Editing an antibody against a MarR-type helix-turn-helix protein

The surface this antibody Fv covers on its target, an HTH marR-type domain-containing protein, is mostly helical. Leucines, an isoleucine and a tyrosine lie alongside charged residues, and a loop near the N-terminus adds to the patch.

Target: MEHKKLQPIDLEVLLALNKQAYLPKTADEISKNLNIDYTYTLKIFKKLEAKGLCSQWVVNKKRERDKKDNYFKVAYLNNLGKDLCIYLKALKAAKNHKKDQL

Starting antibody: VH: EVQLVQSGAEVKKPGSSVKVSCKASGGNFSRYPHSWVRQAPGQGLEWMGGIFPLIDPTNYAQKFQGRVTITADESTSTAYMELSSLRSEDTAVYYCARGYDGPLSFDIWGQGTLVTVSS VL: NFMLTQPHSVSESPGKTVTISCTRSSGSIDSSSVYWYQQRPGSAPTTVIYRDSNRPSGVPDRFSGSIDSSSNSASLTISGLKTEDEADYYCQSLERSFAALVFGGGTKLTVL

All structures and effects here come from computational prediction, and none has been confirmed by experiment. Numbering is sequential along each chain. Antibody residues are marked VH or VL, and unmarked residues belong to the target. Each round edits the incumbent, the best design so far.

Round 1. VH arginine 31, in CDR-H1, changes to aspartate. The arginine lies against Lys51 and hydrogen bonds to the Ala50 backbone. The edit is expected to enhance affinity greatly and is kept. The aspartate forms a salt bridge with Lys51, probably replacing repulsion with attraction. Elsewhere, Lys5 gains a backbone hydrogen bond from VH Pro53 and a salt bridge with VH Glu74, while VL Arg96 meets Ile86.

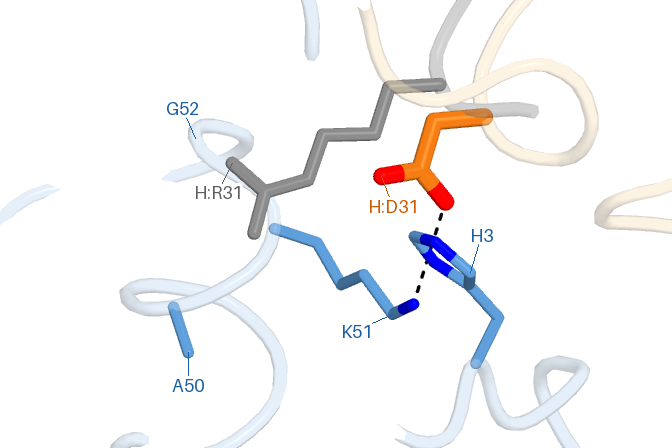
VH arginine 31 to aspartate near Ala50 and Lys51, with the old side chain gray, the new one orange and target residues blue. In every panel, a dashed line is a polar contact in that particular model; only those that persist from model to model count as bonds in the text.

Round 2. In CDR-L2, VL arginine 51, which touches Asn79 and pairs with Asp83, changes to lysine. Predicted affinity hardly moves, and the incumbent stays. Lysine keeps the salt bridge, though the Asn79 contact and both new bonds to Lys5 disappear. Either positive side chain seems adequate here.

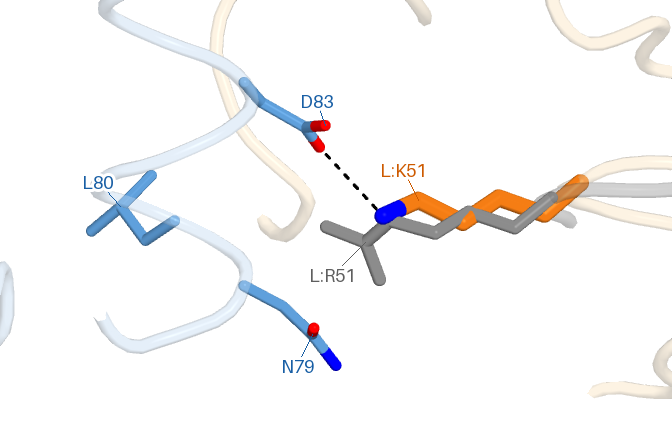
VL arginine 51 to lysine, beside Asn79 and Asp83.

Round 3. VL leucine 94, a CDR-L3 residue that only grazes Ile86 and Ala90, changes to phenylalanine. This is predicted to stabilize the complex, making a new incumbent. The ring rests against Ile86, Tyr87 and Ala90, apparently covering a hydrophobic patch that leucine scarcely reaches.

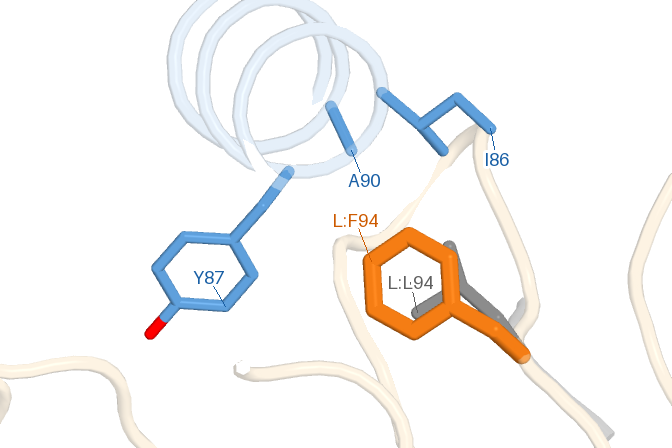
VL leucine 94 to phenylalanine, with Ile86, Tyr87 and Ala90.

Round 4. CDR-H2 takes two edits, VH proline 53 to tyrosine and VH asparagine 59 to phenylalanine. The proline brushes Lys5, and the asparagine rests on Leu91. The pair is computed to be strongly unfavorable and is dropped. The tyrosine only skims Lys5, and the phenylalanine Tyr87 and Leu91, although VL Ser97 gains a backbone hydrogen bond with Ala94. The rings may add bulk without fitting, but neither can be blamed individually.

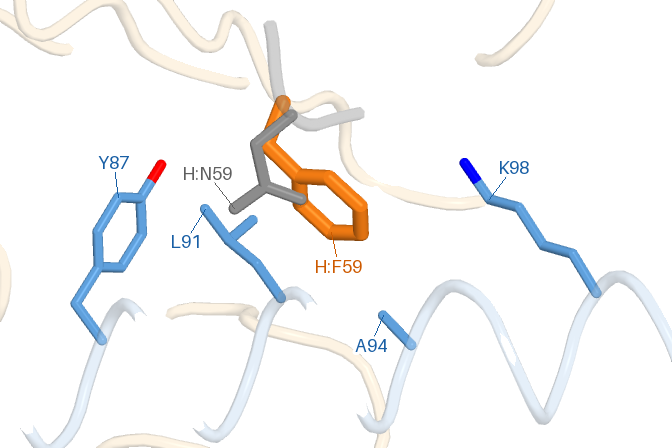
VH asparagine 59 to phenylalanine, near Tyr87 and Leu91.

Round 5. VH leucine 104 in CDR-H3, which sits against Asp83, Ile86 and Tyr87, changes to asparagine. The edit is expected to reduce affinity sharply, so leucine stays. Asparagine makes only glancing contact with the same residues. Though similar in size, its polar amide is probably a poor match for this largely nonpolar spot.

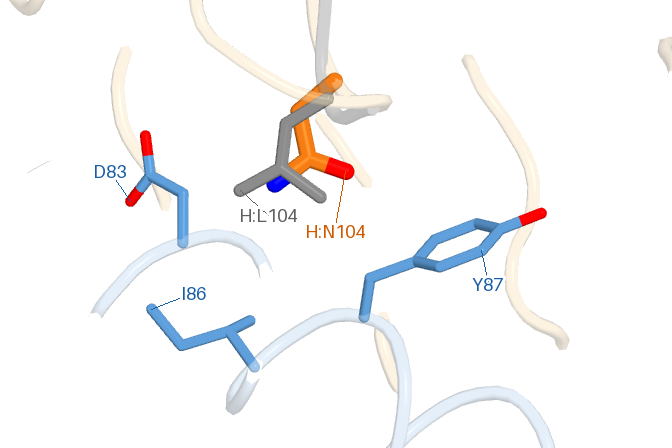
VH leucine 104 to asparagine, with Asp83, Ile86 and Tyr87.

Round 6. In CDR-L3, VL phenylalanine 98, which leans on His97, changes to lysine. The swap is computed to be about neutral and is not kept. Lysine hydrogen bonds to His97, while VH Pro57 loses contact with Leu91. A polar interaction can apparently stand in for the ring.

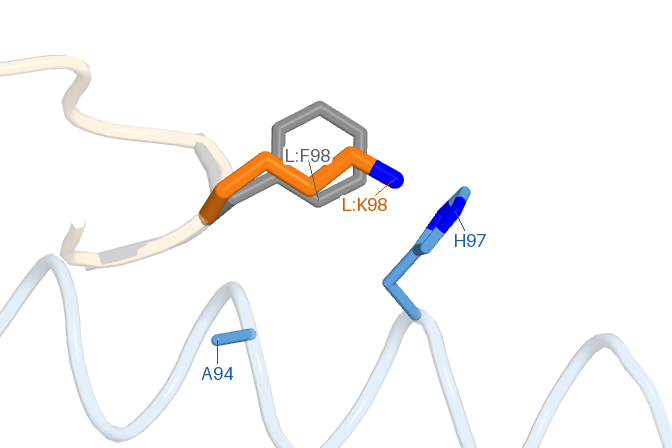
VL phenylalanine 98 to lysine, beside Ala94 and His97.

Round 7. VL phenylalanine 94, lying across Ile86, Tyr87 and Ala90, changes to methionine. This is predicted to destabilize the complex severely, and the incumbent holds. Methionine retains only the Ala90 contact. Like leucine it is hydrophobic, which suggests that the patch also calls for the breadth of a ring.

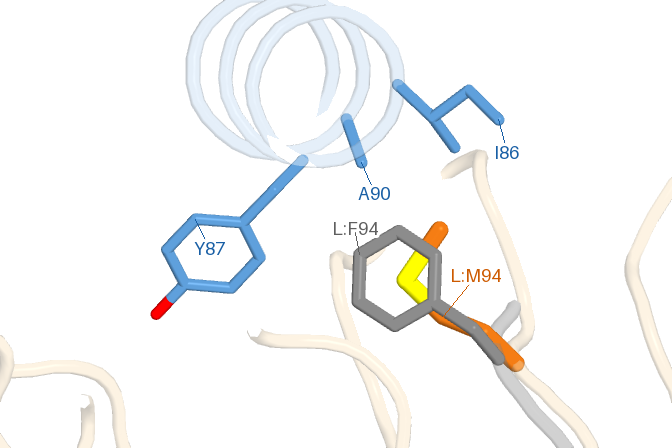
VL phenylalanine 94 to methionine, with Ile86, Tyr87 and Ala90.

Round 8. VH aspartate 56 in CDR-H2, which lies against Lys5 and forms a salt bridge with it, changes to threonine. Expected affinity is much the same, and aspartate remains. Threonine has no consistent target contact. The bridge may be worth little, perhaps because VH Glu74 also pairs with Lys5.

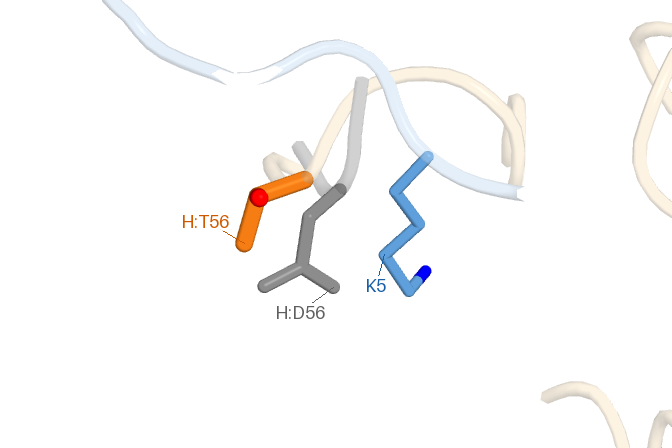
VH aspartate 56 to threonine, near Lys5.

Round 9. The edits are VH phenylalanine 52 to tyrosine and VH asparagine 59 to glutamine, both in CDR-H2. In the incumbent, the phenylalanine lightly touches Leu84 and Tyr87, and the asparagine meets Leu91. Predicted stability is essentially unchanged, so neither edit is kept. Tyrosine sits more firmly on Leu84 and Tyr87, and glutamine holds on to Leu91. These conservative swaps seem tolerated, at least together.

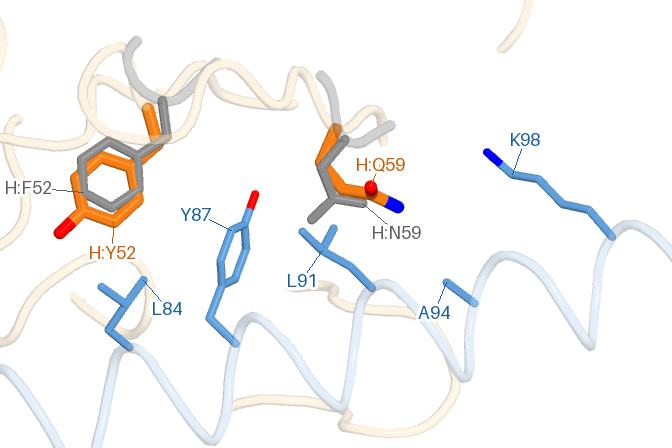
VH phenylalanine 52 to tyrosine and VH asparagine 59 to glutamine, with Leu84, Tyr87 and Leu91.

Round 10. VH proline 57, a CDR-H2 residue resting on Leu91, changes to threonine. The edit is computed to be favorable and joins the incumbent. Threonine keeps the Leu91 contact, and nearby VH Ile55 now reaches Leu11. Releasing proline's backbone constraint may let the loop settle differently.

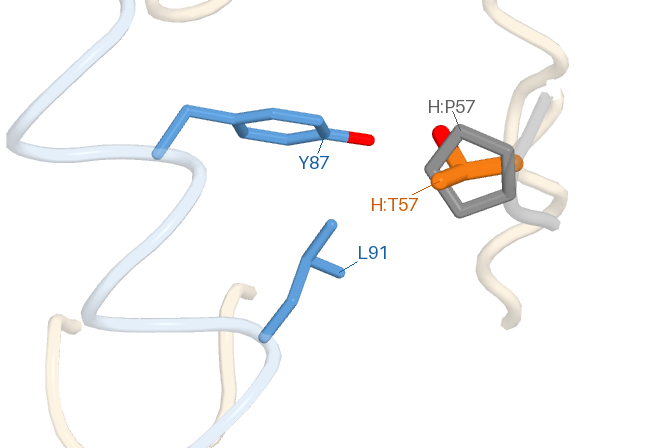
VH proline 57 to threonine, beside Tyr87 and Leu91.

Round 11. VL phenylalanine 94, still covering Ile86, Tyr87 and Ala90, changes to asparagine. This is expected to reduce affinity greatly and is discarded. The variant's binding geometry is too uncertain to describe contacts, but the result fits a preference for a large nonpolar ring.

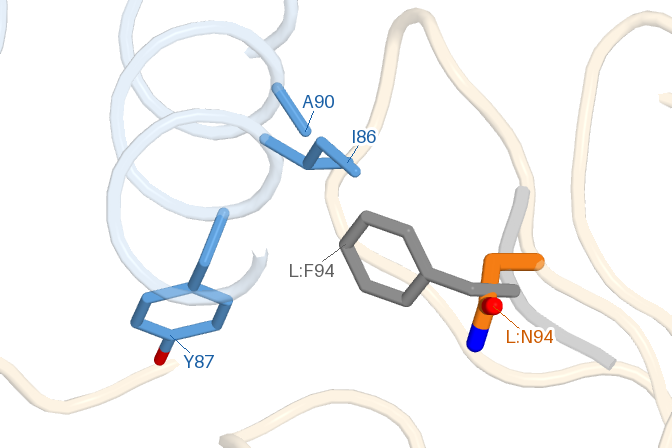
VL phenylalanine 94 to asparagine, with Ile86, Tyr87 and Ala90.

Round 12. CDR-H2 receives VH phenylalanine 52 to isoleucine and VH leucine 54 to glutamate. The phenylalanine contacts Leu84 and Tyr87; the leucine lies among Lys5, Leu6 and Lys51, bonding backbone to backbone with Leu6. Together the edits are predicted to destabilize the complex and are dropped. Glutamate keeps those neighbors and adds a salt bridge with Lys51, and VH Asn59 bonds to Tyr87. However, VH Ile52 misses Leu84, VH Ile55 loses Leu84 and Tyr87, and VH Thr57 loses Leu91. Lost packing may outweigh the polar gains, though the edits' shares are unknown.

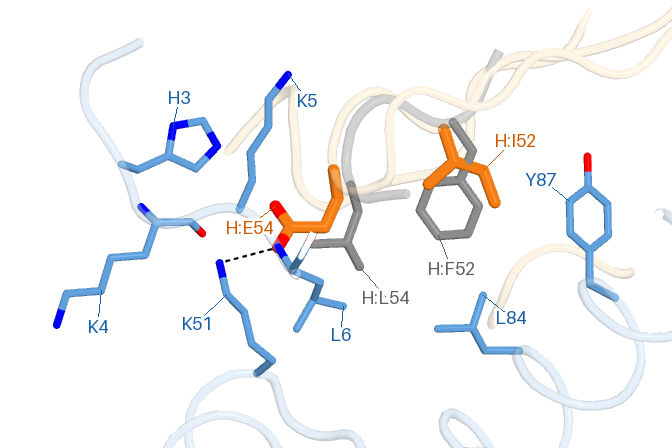
VH phenylalanine 52 to isoleucine and VH leucine 54 to glutamate, with Lys5, Leu6, Lys51, Leu84 and Tyr87.

Round 13. VH tyrosine 100 changes to asparagine in CDR-H3, and VL glutamate 95 to aspartate in CDR-L3. Neither original residue consistently touches the target. The pair is expected to enhance affinity, and both edits carry forward. The new residues also lack steady contacts. VH Asn59 gains a hydrogen bond to Tyr87, while VH Ile55 loses Leu11 and VH Pro103 loses Asp83. These shifts do not clearly explain the gain.

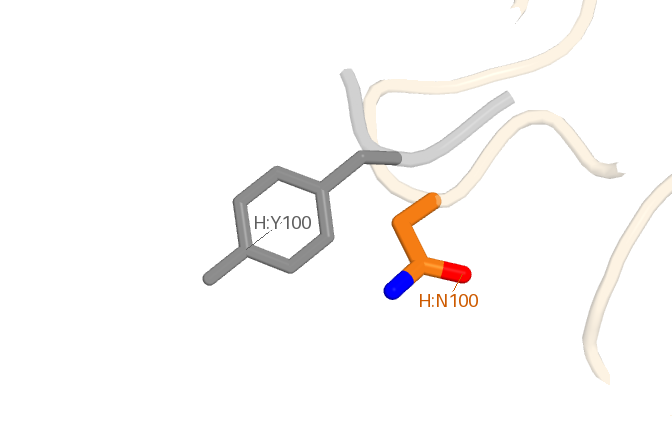
VH tyrosine 100 to asparagine, with no target residue near enough to draw.

Round 14. VH leucine 54, nestled against Lys5, Leu6 and Lys51, changes to serine. The edit is computed to be highly unfavorable, so the incumbent stands. Serine keeps only the backbone hydrogen bond with Leu6. VH Ile55 picks up Leu6, VH Pro103 regains Asp83, and VH Thr57 replaces VH Asn59 in bonding to Tyr87. These adjustments apparently cannot make up for leucine's packing.

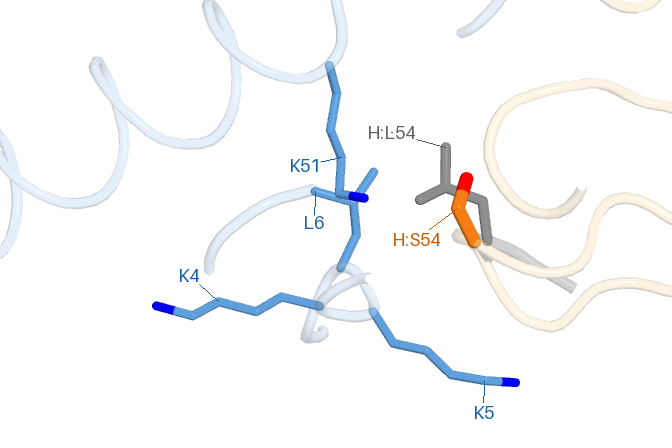
VH leucine 54 to serine, among Lys5, Leu6 and Lys51.

Round 15. VH proline 53 to glutamine is combined with VH leucine 104 to asparagine. The proline grazes Lys5, and the leucine presses on Asp83, Ile86 and Tyr87. The combination is predicted to destabilize the complex and is set aside. Both new residues merely skim those partners, and VH Pro103 loses Leu84. Round 5 points to the missing leucine as a likely cause, leaving the glutamine's effect unclear.

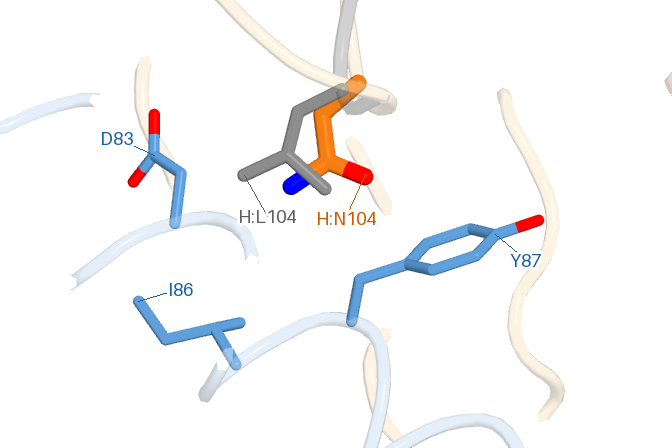
VH leucine 104 to asparagine, beside Asp83, Ile86 and Tyr87.

Round 16. VH asparagine 28, a CDR-H1 residue with no regular target partner, changes to leucine. The computed effect is negligible, and asparagine stays. Leucine finds no partner either, so its hydrophobic surface presumably goes unused.

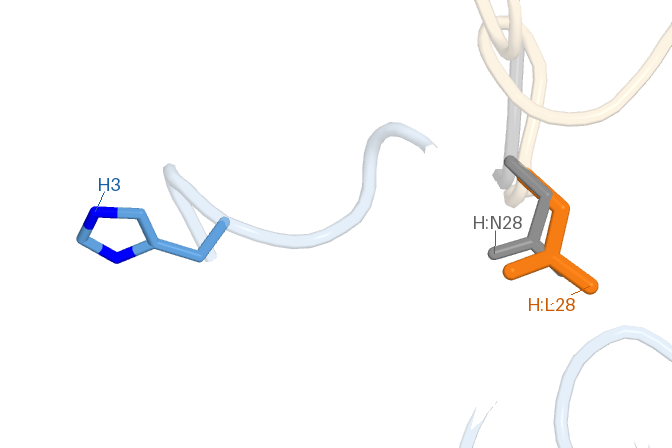
VH asparagine 28 to leucine, near His3.

The best design is the incumbent from round 13, which carries VH Asp31, VH Thr57, VH Asn100, VL Phe94 and VL Asp95. Together these edits are expected to enhance affinity greatly over the start.

Final antibody: VH: EVQLVQSGAEVKKPGSSVKVSCKASGGNFSDYPHSWVRQAPGQGLEWMGGIFPLIDTTNYAQKFQGRVTITADESTSTAYMELSSLRSEDTAVYYCARGNDGPLSFDIWGQGTLVTVSS VL: NFMLTQPHSVSESPGKTVTISCTRSSGSIDSSSVYWYQQRPGSAPTTVIYRDSNRPSGVPDRFSGSIDSSSNSASLTISGLKTEDEADYYCQSFDRSFAALVFGGGTKLTVL

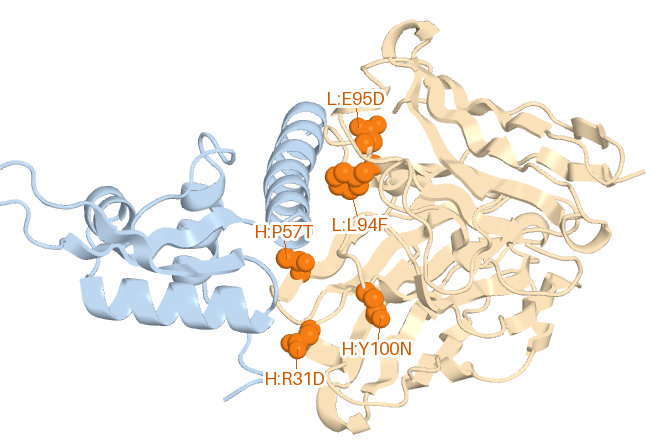
The whole final complex, with the target pale blue, the antibody pale orange and side chains that differ from the start as orange spheres.

The predictions favor well-fitted hydrophobic side chains at three positions. VL Phe94 covers Ile86, Tyr87 and Ala90; VH Leu104 lies on Asp83, Ile86 and Tyr87; and VH Leu54 sits among Lys5, Leu6 and Lys51. Around these they favor an acid at VH 31 facing Lys51, and threonine over proline at VH 57 beside Leu91. VH Asn100 and VL Asp95 are favored as a pair, for reasons that remain unclear.

There is more latitude at VL 51, where arginine or lysine can pair with Asp83, and at VL 98, VH 56 and VH 28. The predictions argue against arginine opposite Lys51, small polar residues at the three hydrophobic positions, leucine or methionine in place of the VL 94 ring, and aromatic rings at VH 53 and VH 59 together.